The target is a transposase from Pseudomonadota, possibly just one domain of it.

Target sequence: MTKKSRRTHSQAFKAKVALGAVIGDKTLAELAHLFDVHPDEIRIWKNQLLEGAAGVFGHDKTSAET

Starting antibody Fv, with each chain numbered sequentially: VH: QVQLVQSGAEVKKPGASVKVSCKASGYTSTSRGFHWVRQAPGQGLEWMGYINLKNGITNYHQNFKDRVTMTRDTSISTAYMELSRLRSDDTAVYYCARLRFDRDMTLGFVPWGQGTTVTVSS VL: DIVMSQSPSSLSASVGDRVTITCKSSQSLLFSGYGYNLLAWYQQKPGKSPKLLIYWASDRASGVPDRFSGSGSGTDFTLTISSLQPEDFATYYCQQISLYDTFGQGTKLEIK

Computed backbone of the complex, before any changes:
């Protein structure tokens, strides 16, 4: 078993993994295995993305406004 | 590698319902999302909604949520899309697709099913 | 809903031409602090399923020739074919990717 060293993740990497979590095709556990990251970090990144992207994703709020 | 095979063409009358199937092969996991996209003759692609195959959670586009039901059967890796109260403008090719997101950071619909033609006429 | 508008609706060009297709979104696809564009491009030939060309606005999918390139940020995106080939006759769609995906209306490319 290869021991994983602690790494600083780029904003690019965090954003792409967080978007994967938002899309929901894979579970947090599956994403953690795929990207070798703790699931708690992915949850935090997902929440940060959702907070910053509310206006972009609009779909989660079926708005009557145009 | 992964293939999506859809059920055959359907001819329906207005007011009826249609149920299209989409079977995934070449994967060992049942945990994946299935998207449904339709295309009326000579028109563009219209996203209808999504179902997660493993847990059954759905997201429907508001234009369809009154009439569409998406279900799945995990034992045979199959997703279903049922559209009720059919109208003539529901005549279209209905596609299923999988959203790919892997370690190479690909993000998009790959693969697509071959499409199912649904014709609604009196 | 985010509206995706493509232009032109159709165009004719000759083999060897440089072709540009644009896609505009009604809202920015760029996340504050992350700098990433949730935009894909697809090619669809008559009677066939769409094929992924570009993702993250500018990344080429596996097996896609390097004459295809994507660019743009925020609300304005471009697909470019640098030297048009006969097999590039198709309809092209942009797509914003989210929990609720939206496609542009398509651009039909005809070769003279």
């Amino acid at each position: 078993m290869t021991k994983k060293s602690r790494r600083t993740h780029s904003q690019a990497f965090k954003a792409k993994v967080a978007l994967g979590a938002v899309i929901g095709d894979k579970t947090l556990a599956e994403l953690a295995h795929l990207f070798d990251v703790h699931p708690d970090e992915i949850r935090i990144w997902k929440n940060q993305l959702l907070e910053g992207a509310a206006g972009v994703f609009g779909h989660d709020k079926t708005s009557a406004e145009t | 590698q992964v293939q999506l095979v859809q059920s055959g063409a359907e001819v329906k009358k207005p007011g009826a319902s249609v149920k299209v199937s989409c079977k995934a092969s070449g994967y060992t996991s049942t945990s994946r999302g299935f998207h449904w996209v339709r295309q009326a003759p000579g028109q563009g692609l219209e996203w209808m909604g999504y179902i997660n195959l493993k847990n059954g959670i759905t997201n429907y586009h508001q234009n369809f949520k009154d009439r569409v039901t998406m279900t799945r059967d995990t034992s045979i890796s199959t997703a279903y899309m049922e559209l009720s109260r059919l109208r003539s403008d529901d005549t279209a090719v209905y596609y299923c697709a999988r959203l790919r997101f892997d370690r190479d950071m690909t993000l998009g619909f790959v693969p697509w099913g071959q499409g199912t033609t649904v014709t609604v006429s009196s | 809903d985010i509206v995706m508008s493509q232009s032109p609706s159709s165009l004719s060009a000759s083999v060897g031409d440089r072709v540009t297709i644009t896609c505009k979104s009604s809202q920015s696809l760029l996340f504050s602090g992350y700098g990433y564009n949730l935009l894909a491009w697809y090619q669809q030939k008559p009677g066939k399923s769409p094929k992924l060309l570009i993702y993250w606005a500018s990344d080429r999918a596996s097996g896609v020739p390097d004459r295809f390139s994507g660019s743009g940020s925020g609300t304005d995106f471009t697909l470019t074919i640098s030297s048009l080939q006969p097999e590039d006759f198709a309809t092209y769609y942009c797509q914003q990717i989210s929990l609720y995906d939206t496609f542009g209306q398509g651009t039909k490319l005809e070769i003279k």

Every structure and outcome here comes from computation, and none has been measured in an assay.

The first candidate combines heavy R98K with light L38F, and the result is a predicted loss. In the parent sequence, the best design so far, light Leu38 packs against target Leu19 and Phe57, while heavy Arg98 has no steady contact with the target. A phenyl ring may be too bulky for the leucine's place, but the candidate cannot be positioned reliably and neither change is tested alone.

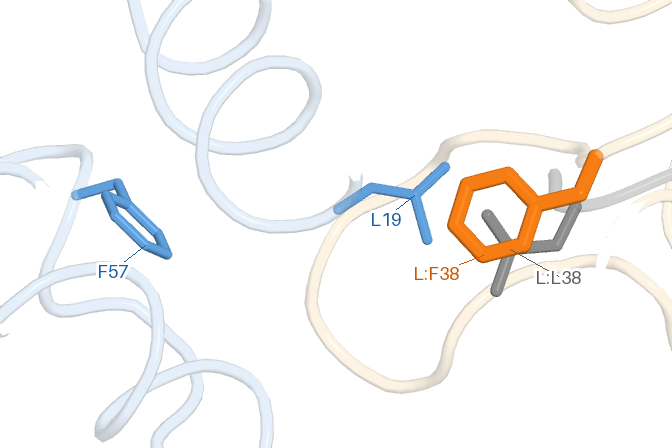
Light L38F is shown with target Leu19 and Phe57, with the old side chain gray, the new one orange and target residues blue, as in all close-ups. Only one of the repeated predictions is pictured each time, with dashes for its possible hydrogen bonds; the discussion ignores those that don't recur across predictions.

Light S98K together with light L99W is expected to hurt. These neighbours in CDR-L3 originally rest on the target, Ser98 against its Phe57 and Leu99 against its Ile23. With no dependable model of the new complex, we can only infer that a charge and a large ring together suit this nonpolar surface poorly.

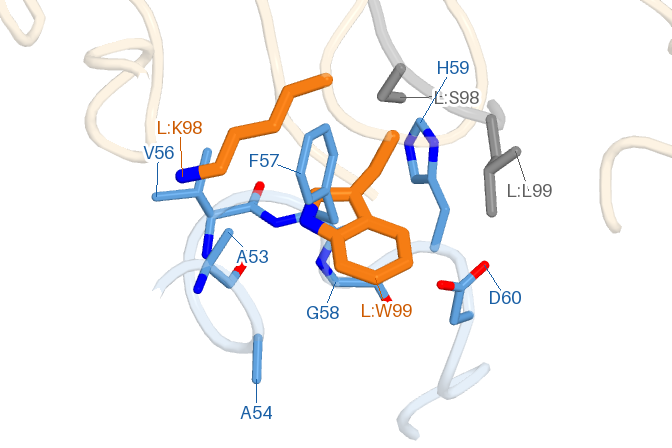
Light S98K and L99W are overlaid on the parent's pose near target Ala53, Ala54 and Val56 through Asp60.

With heavy F101H alone, the modelled interaction gets weaker. Heavy Phe101, in CDR-H3, lies across target Gly20, Leu31 and Phe35, a hydrophobic patch where glycine leaves room for a ring. Histidine is also aromatic, but it is smaller and more polar. Its placement is uncertain, though it probably covers this patch less well.

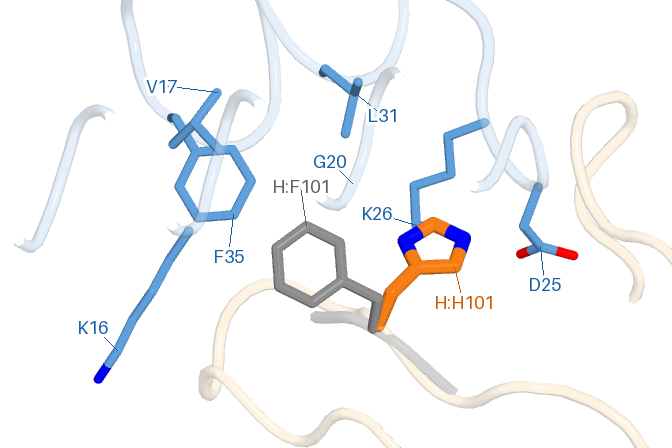
Heavy F101H is overlaid on the parent's pose among target residues including Gly20, Leu31 and Phe35.

Pairing light W56E with light Y100Q is predicted to be deleterious. Light Trp56 in CDR-L2 leans on target Lys16 and Leu19, whereas light Tyr100 makes no lasting contact. Glutamate could in principle pair with the lysine, but no convincing arrangement emerges. Lysine also has a long hydrocarbon stem, and losing the broad ring that covers it may be part of the cost.

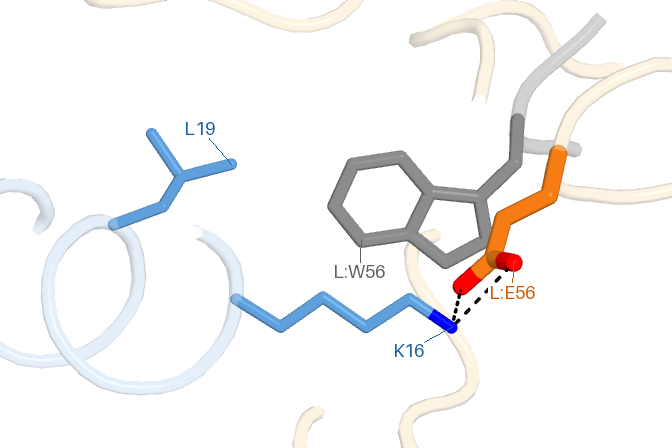
Light W56E appears beside target Lys16 and Leu19.

Two changes in CDR-H3, heavy M105G and L107F, give a predicted loss. Heavy Met105 reaches among target Phe13, Lys16 and Phe35, and heavy Leu107 touches target Ile23. Glycine removes the methionine's side chain and loosens the backbone, which is a plausible cause. The new contacts are unresolved, however, and this pair does not separate the two effects.

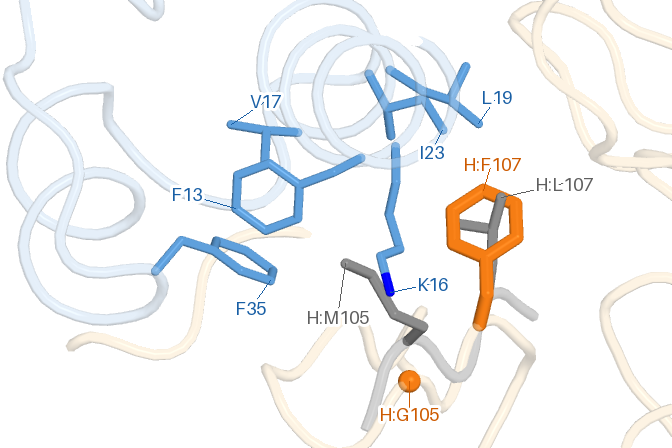
Heavy M105G and L107F are shown with target Phe13, Lys16, Val17, Leu19, Ile23 and Phe35.

Heavy F101Q with light Y36E is predicted to be neutral. The antibody adopts a different pose, in which heavy Gln101 hydrogen-bonds to the backbone of target His33 and Leu34 and packs against target Leu34 and Asp36. Light Glu36 has no steady partner, where tyrosine touched target Ala12, Ala15 and Lys16. A similar outcome can thus hide a different interface, so it does not show that the original site accepts polar residues. The parent sequence is retained.

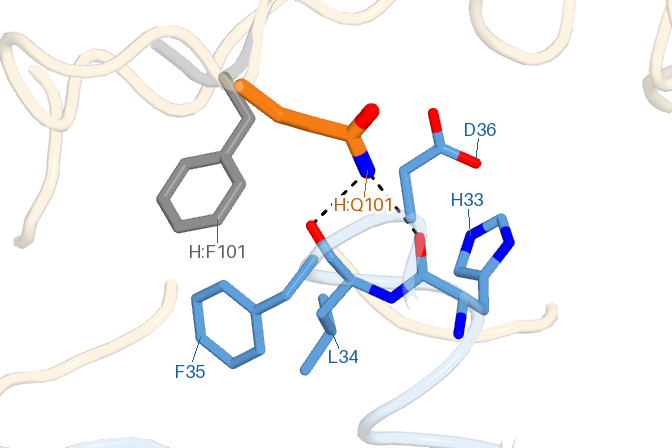
Heavy F101Q is shown with target His33, Leu34, Phe35 and Asp36, with the parent laid onto the candidate's pose.

Combining heavy F101G and light L99Q brings a large predicted loss. One change strips the ring from target Gly20, Leu31 and Phe35, and the other substitutes a polar amide for the leucine beside target Ile23. No trustworthy pose remains. Giving up two hydrophobic contact points at once could explain the size of the effect.

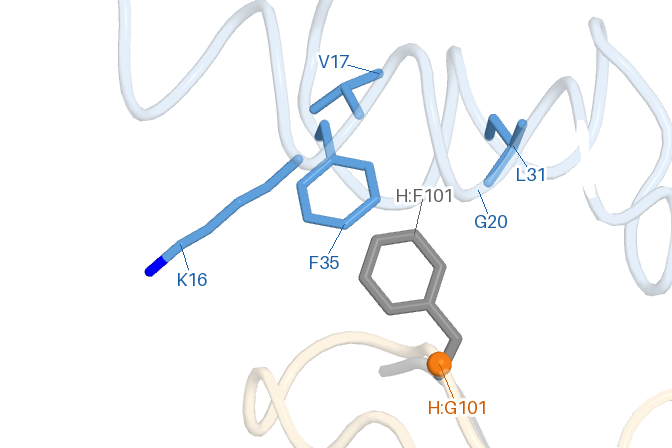
Heavy F101G is overlaid on the parent's pose with target Lys16, Val17, Gly20, Leu31 and Phe35.

The single change light F31L is expected to hurt. In CDR-L1, light Phe31 spans target Leu49, Ala53, Val56 and Phe57. Where the leucine would settle is unclear. Since it is also hydrophobic, the comparison suggests that this patch calls for the reach or flat face of the ring.

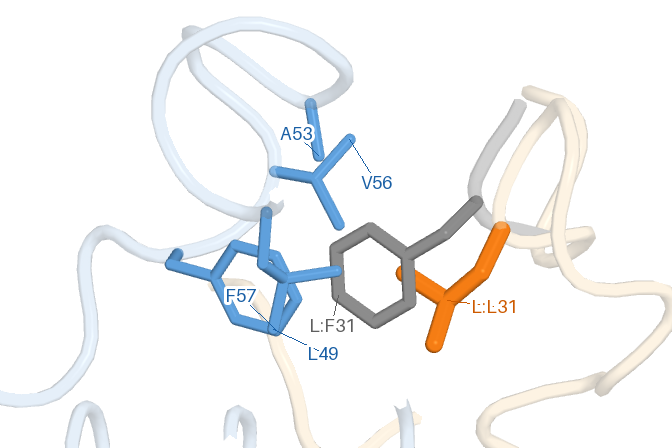
Light F31L appears with target Leu49, Ala53, Val56 and Phe57.

When heavy F101D accompanies heavy R103Y, the modelled interaction gets much weaker. Heavy Arg103 originally lies against target Leu34, next to the patch covered by heavy Phe101. The candidate has no well-defined placement, but burying a short, charged aspartate in that patch would probably be costly. The tyrosine's share is unknown.

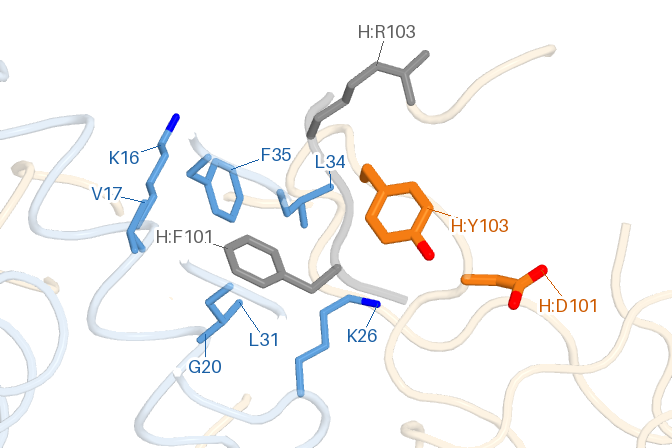
Heavy F101D and R103Y are overlaid on the parent's pose near target residues including Gly20, Leu31, Leu34 and Phe35.

A candidate carrying heavy R103K and light Y36K shows a predicted loss. The first change keeps the positive charge beside target Leu34. The second replaces a ring lying on target Ala12, Ala15 and Lys16 with a cation, so repulsion from that lysine is possible. Without a reliable structure, this remains conjecture.

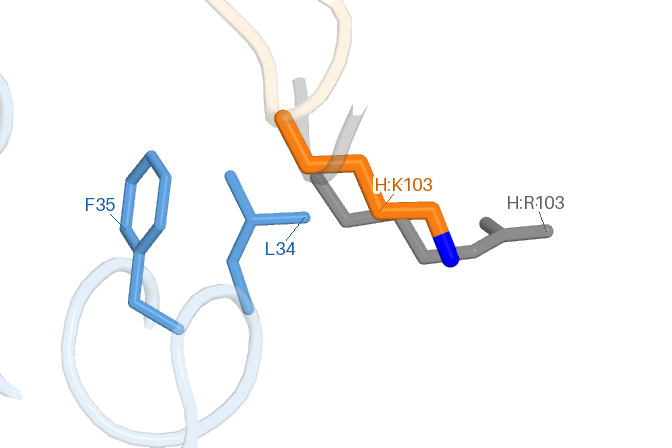
Heavy R103K is shown beside target Leu34 and Phe35.

Light G33S plus light D101E is predicted to be deleterious. Light Gly33 only grazes target Gln11, light Asp101 has no consistent target partner, and the new complex is too uncertain to interpret. The contacts do not explain this result. The parent sequence is still the starting design.

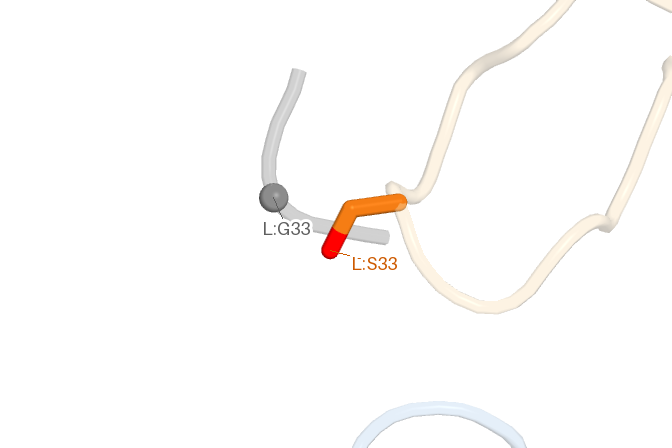
Light G33S is overlaid on the parent's pose, with no target residue close enough to draw.

Light Y36I, on its own, yields a predicted gain. Isoleucine keeps the tyrosine's contacts with target Ala12, Ala15 and Lys16 and also reaches target Leu19. These residues line one face of a helix, which a compact, branched hydrocarbon may fit more closely than a long phenol. This candidate becomes the parent sequence.

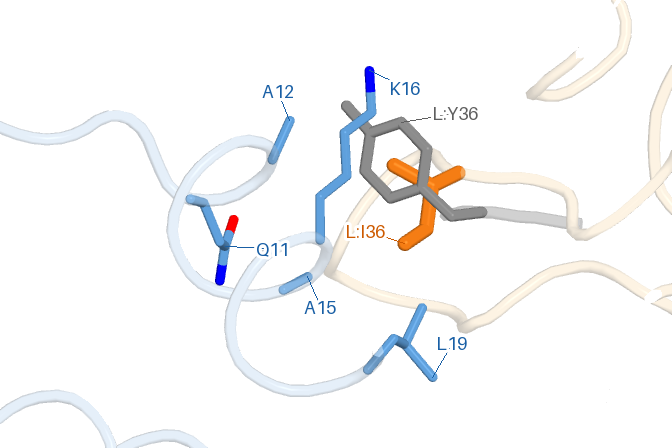
Light Y36I appears with target Gln11, Ala12, Ala15, Lys16 and Leu19.

Adding heavy G33L and heavy L107F is expected to help. In CDR-H1, heavy Leu33 preserves the glycine's backbone hydrogen bond to target Asp25 and adds packing against target Ile23, Gly24 and Asp25. Heavy Phe107 covers target Leu19 as well as Ile23. Nearby, heavy Thr30 meets target Glu30, heavy Arg32 meets target Asp25, and heavy Asn52 hydrogen-bonds to the backbone of target Gly24. In exchange, light Ile36 loses target Leu19, and light Asp59 loses a salt bridge to target Lys16.

The larger side chains seem to fill available space, although neither can take sole credit. Heavy L107F also appeared in the predicted loss with M105G, which now points suspicion toward that glycine. Both G33L and L107F are carried forward.

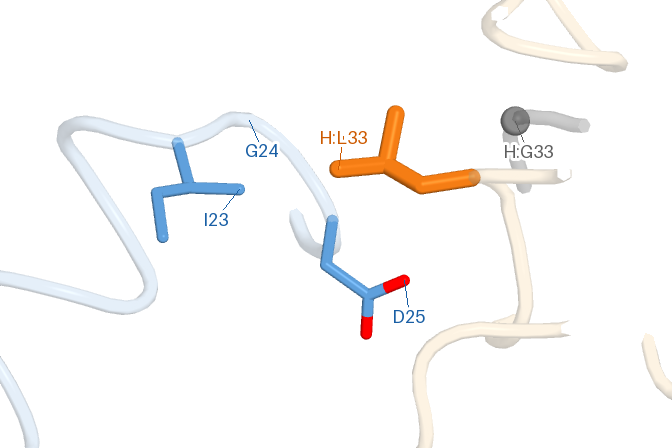
Heavy G33L is shown with target Ile23, Gly24 and Asp25.

With heavy T30K and light L38P, the modelled interaction gets much stronger. Heavy Lys30 packs against target Glu30 as threonine did, and the opposite charges may attract, although no salt bridge appears between them. Light Leu38 by now only brushes target Leu19 and Phe57, whereas proline sits against Leu19. Its small, rigid ring may suit this spot better than the phenylalanine tried earlier.

The surroundings also adjust. Heavy Ser31 and the backbone of heavy Arg32 gain hydrogen bonds to target Asp25, and heavy Leu99 takes over from heavy Leu33 against target Ile23. Hydrogen bonds from heavy Asn52 to target Gly24 and from light Tyr34 to target Ala12 disappear. The benefit may come from this wider resettling, and the pair enters the parent sequence together.

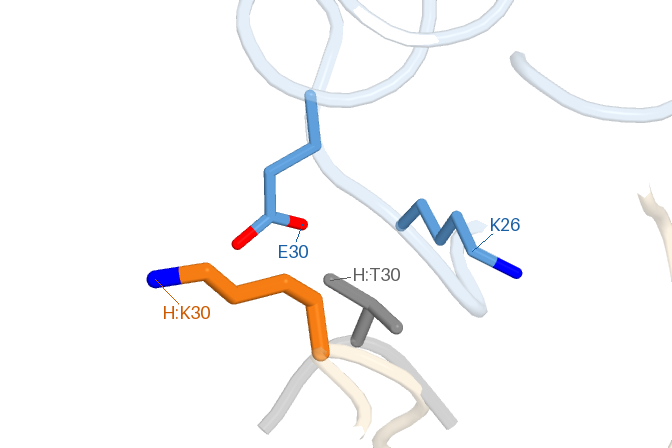
Heavy T30K appears beside target Lys26 and Glu30.

Heavy F34M is predicted to be neutral. Neither side chain at this CDR-H1 position makes steady contact with the target, which fits the outcome. Light Leu99 loses its contact with target Phe57 at no evident cost, and the change is not kept.

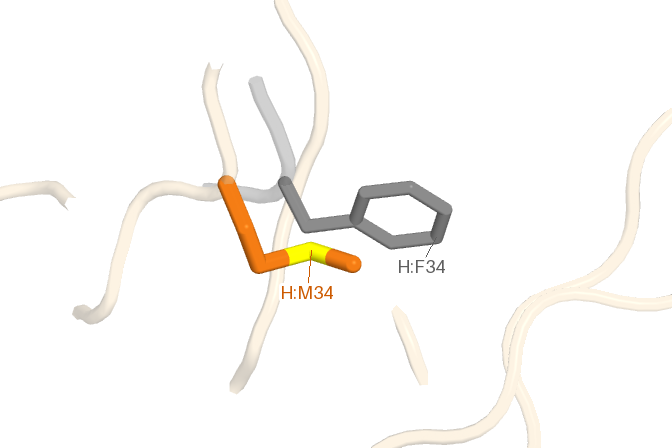
Heavy F34M is shown, with no target residue near enough to draw.

The best design overall carries heavy T30K, G33L and L107F with light Y36I and L38P. It has a confidently modelled interface and shows a large predicted gain over the start.

Final sequence: VH: QVQLVQSGAEVKKPGASVKVSCKASGYTSKSRLFHWVRQAPGQGLEWMGYINLKNGITNYHQNFKDRVTMTRDTSISTAYMELSRLRSDDTAVYYCARLRFDRDMTFGFVPWGQGTTVTVSS VL: DIVMSQSPSSLSASVGDRVTITCKSSQSLLFSGYGINPLAWYQQKPGKSPKLLIYWASDRASGVPDRFSGSGSGTDFTLTISSLQPEDFATYYCQQISLYDTFGQGTKLEIK

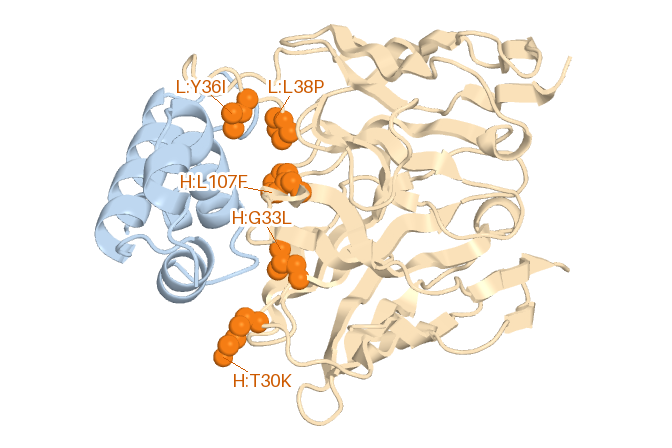
The whole final complex shows the target in pale blue and the binder in pale orange, with side chains that differ from the start as orange spheres.

The predictions favor a binder that covers this target's helices with well-fitted hydrophobic side chains. On the heavy chain, that means Phe101 against target Val17, Gly20, Leu31 and Phe35, the long Met105 against target Phe13, Lys16 and Phe35, and Leu99 and Phe107 around target Ile23. On the light chain, it means aromatic Phe31 and Tyr34 by target Leu49, branched Ile36 on target Ala12, Ala15 and Lys16, compact Pro38 and broad Trp56 at target Leu19, and Leu99 on target Val22 and Phe57. Single changes support the choices at heavy 101, light 31 and light 36, while the rest depend on paired changes or contacts alone.

Around this core, the predictions favor polar partners. Heavy residues 31 to 33 hydrogen-bond to target Asp25, basic heavy Lys30 and Arg32 meet target Glu30, and acidic light Asp59 pairs with target Lys16 in the final model. They generally disfavor shrinking the two phenylalanines at heavy 101 and light 31, crowding light 38 or CDR-L3, and replacing hydrophobic contacts with glycine, polar or charged residues.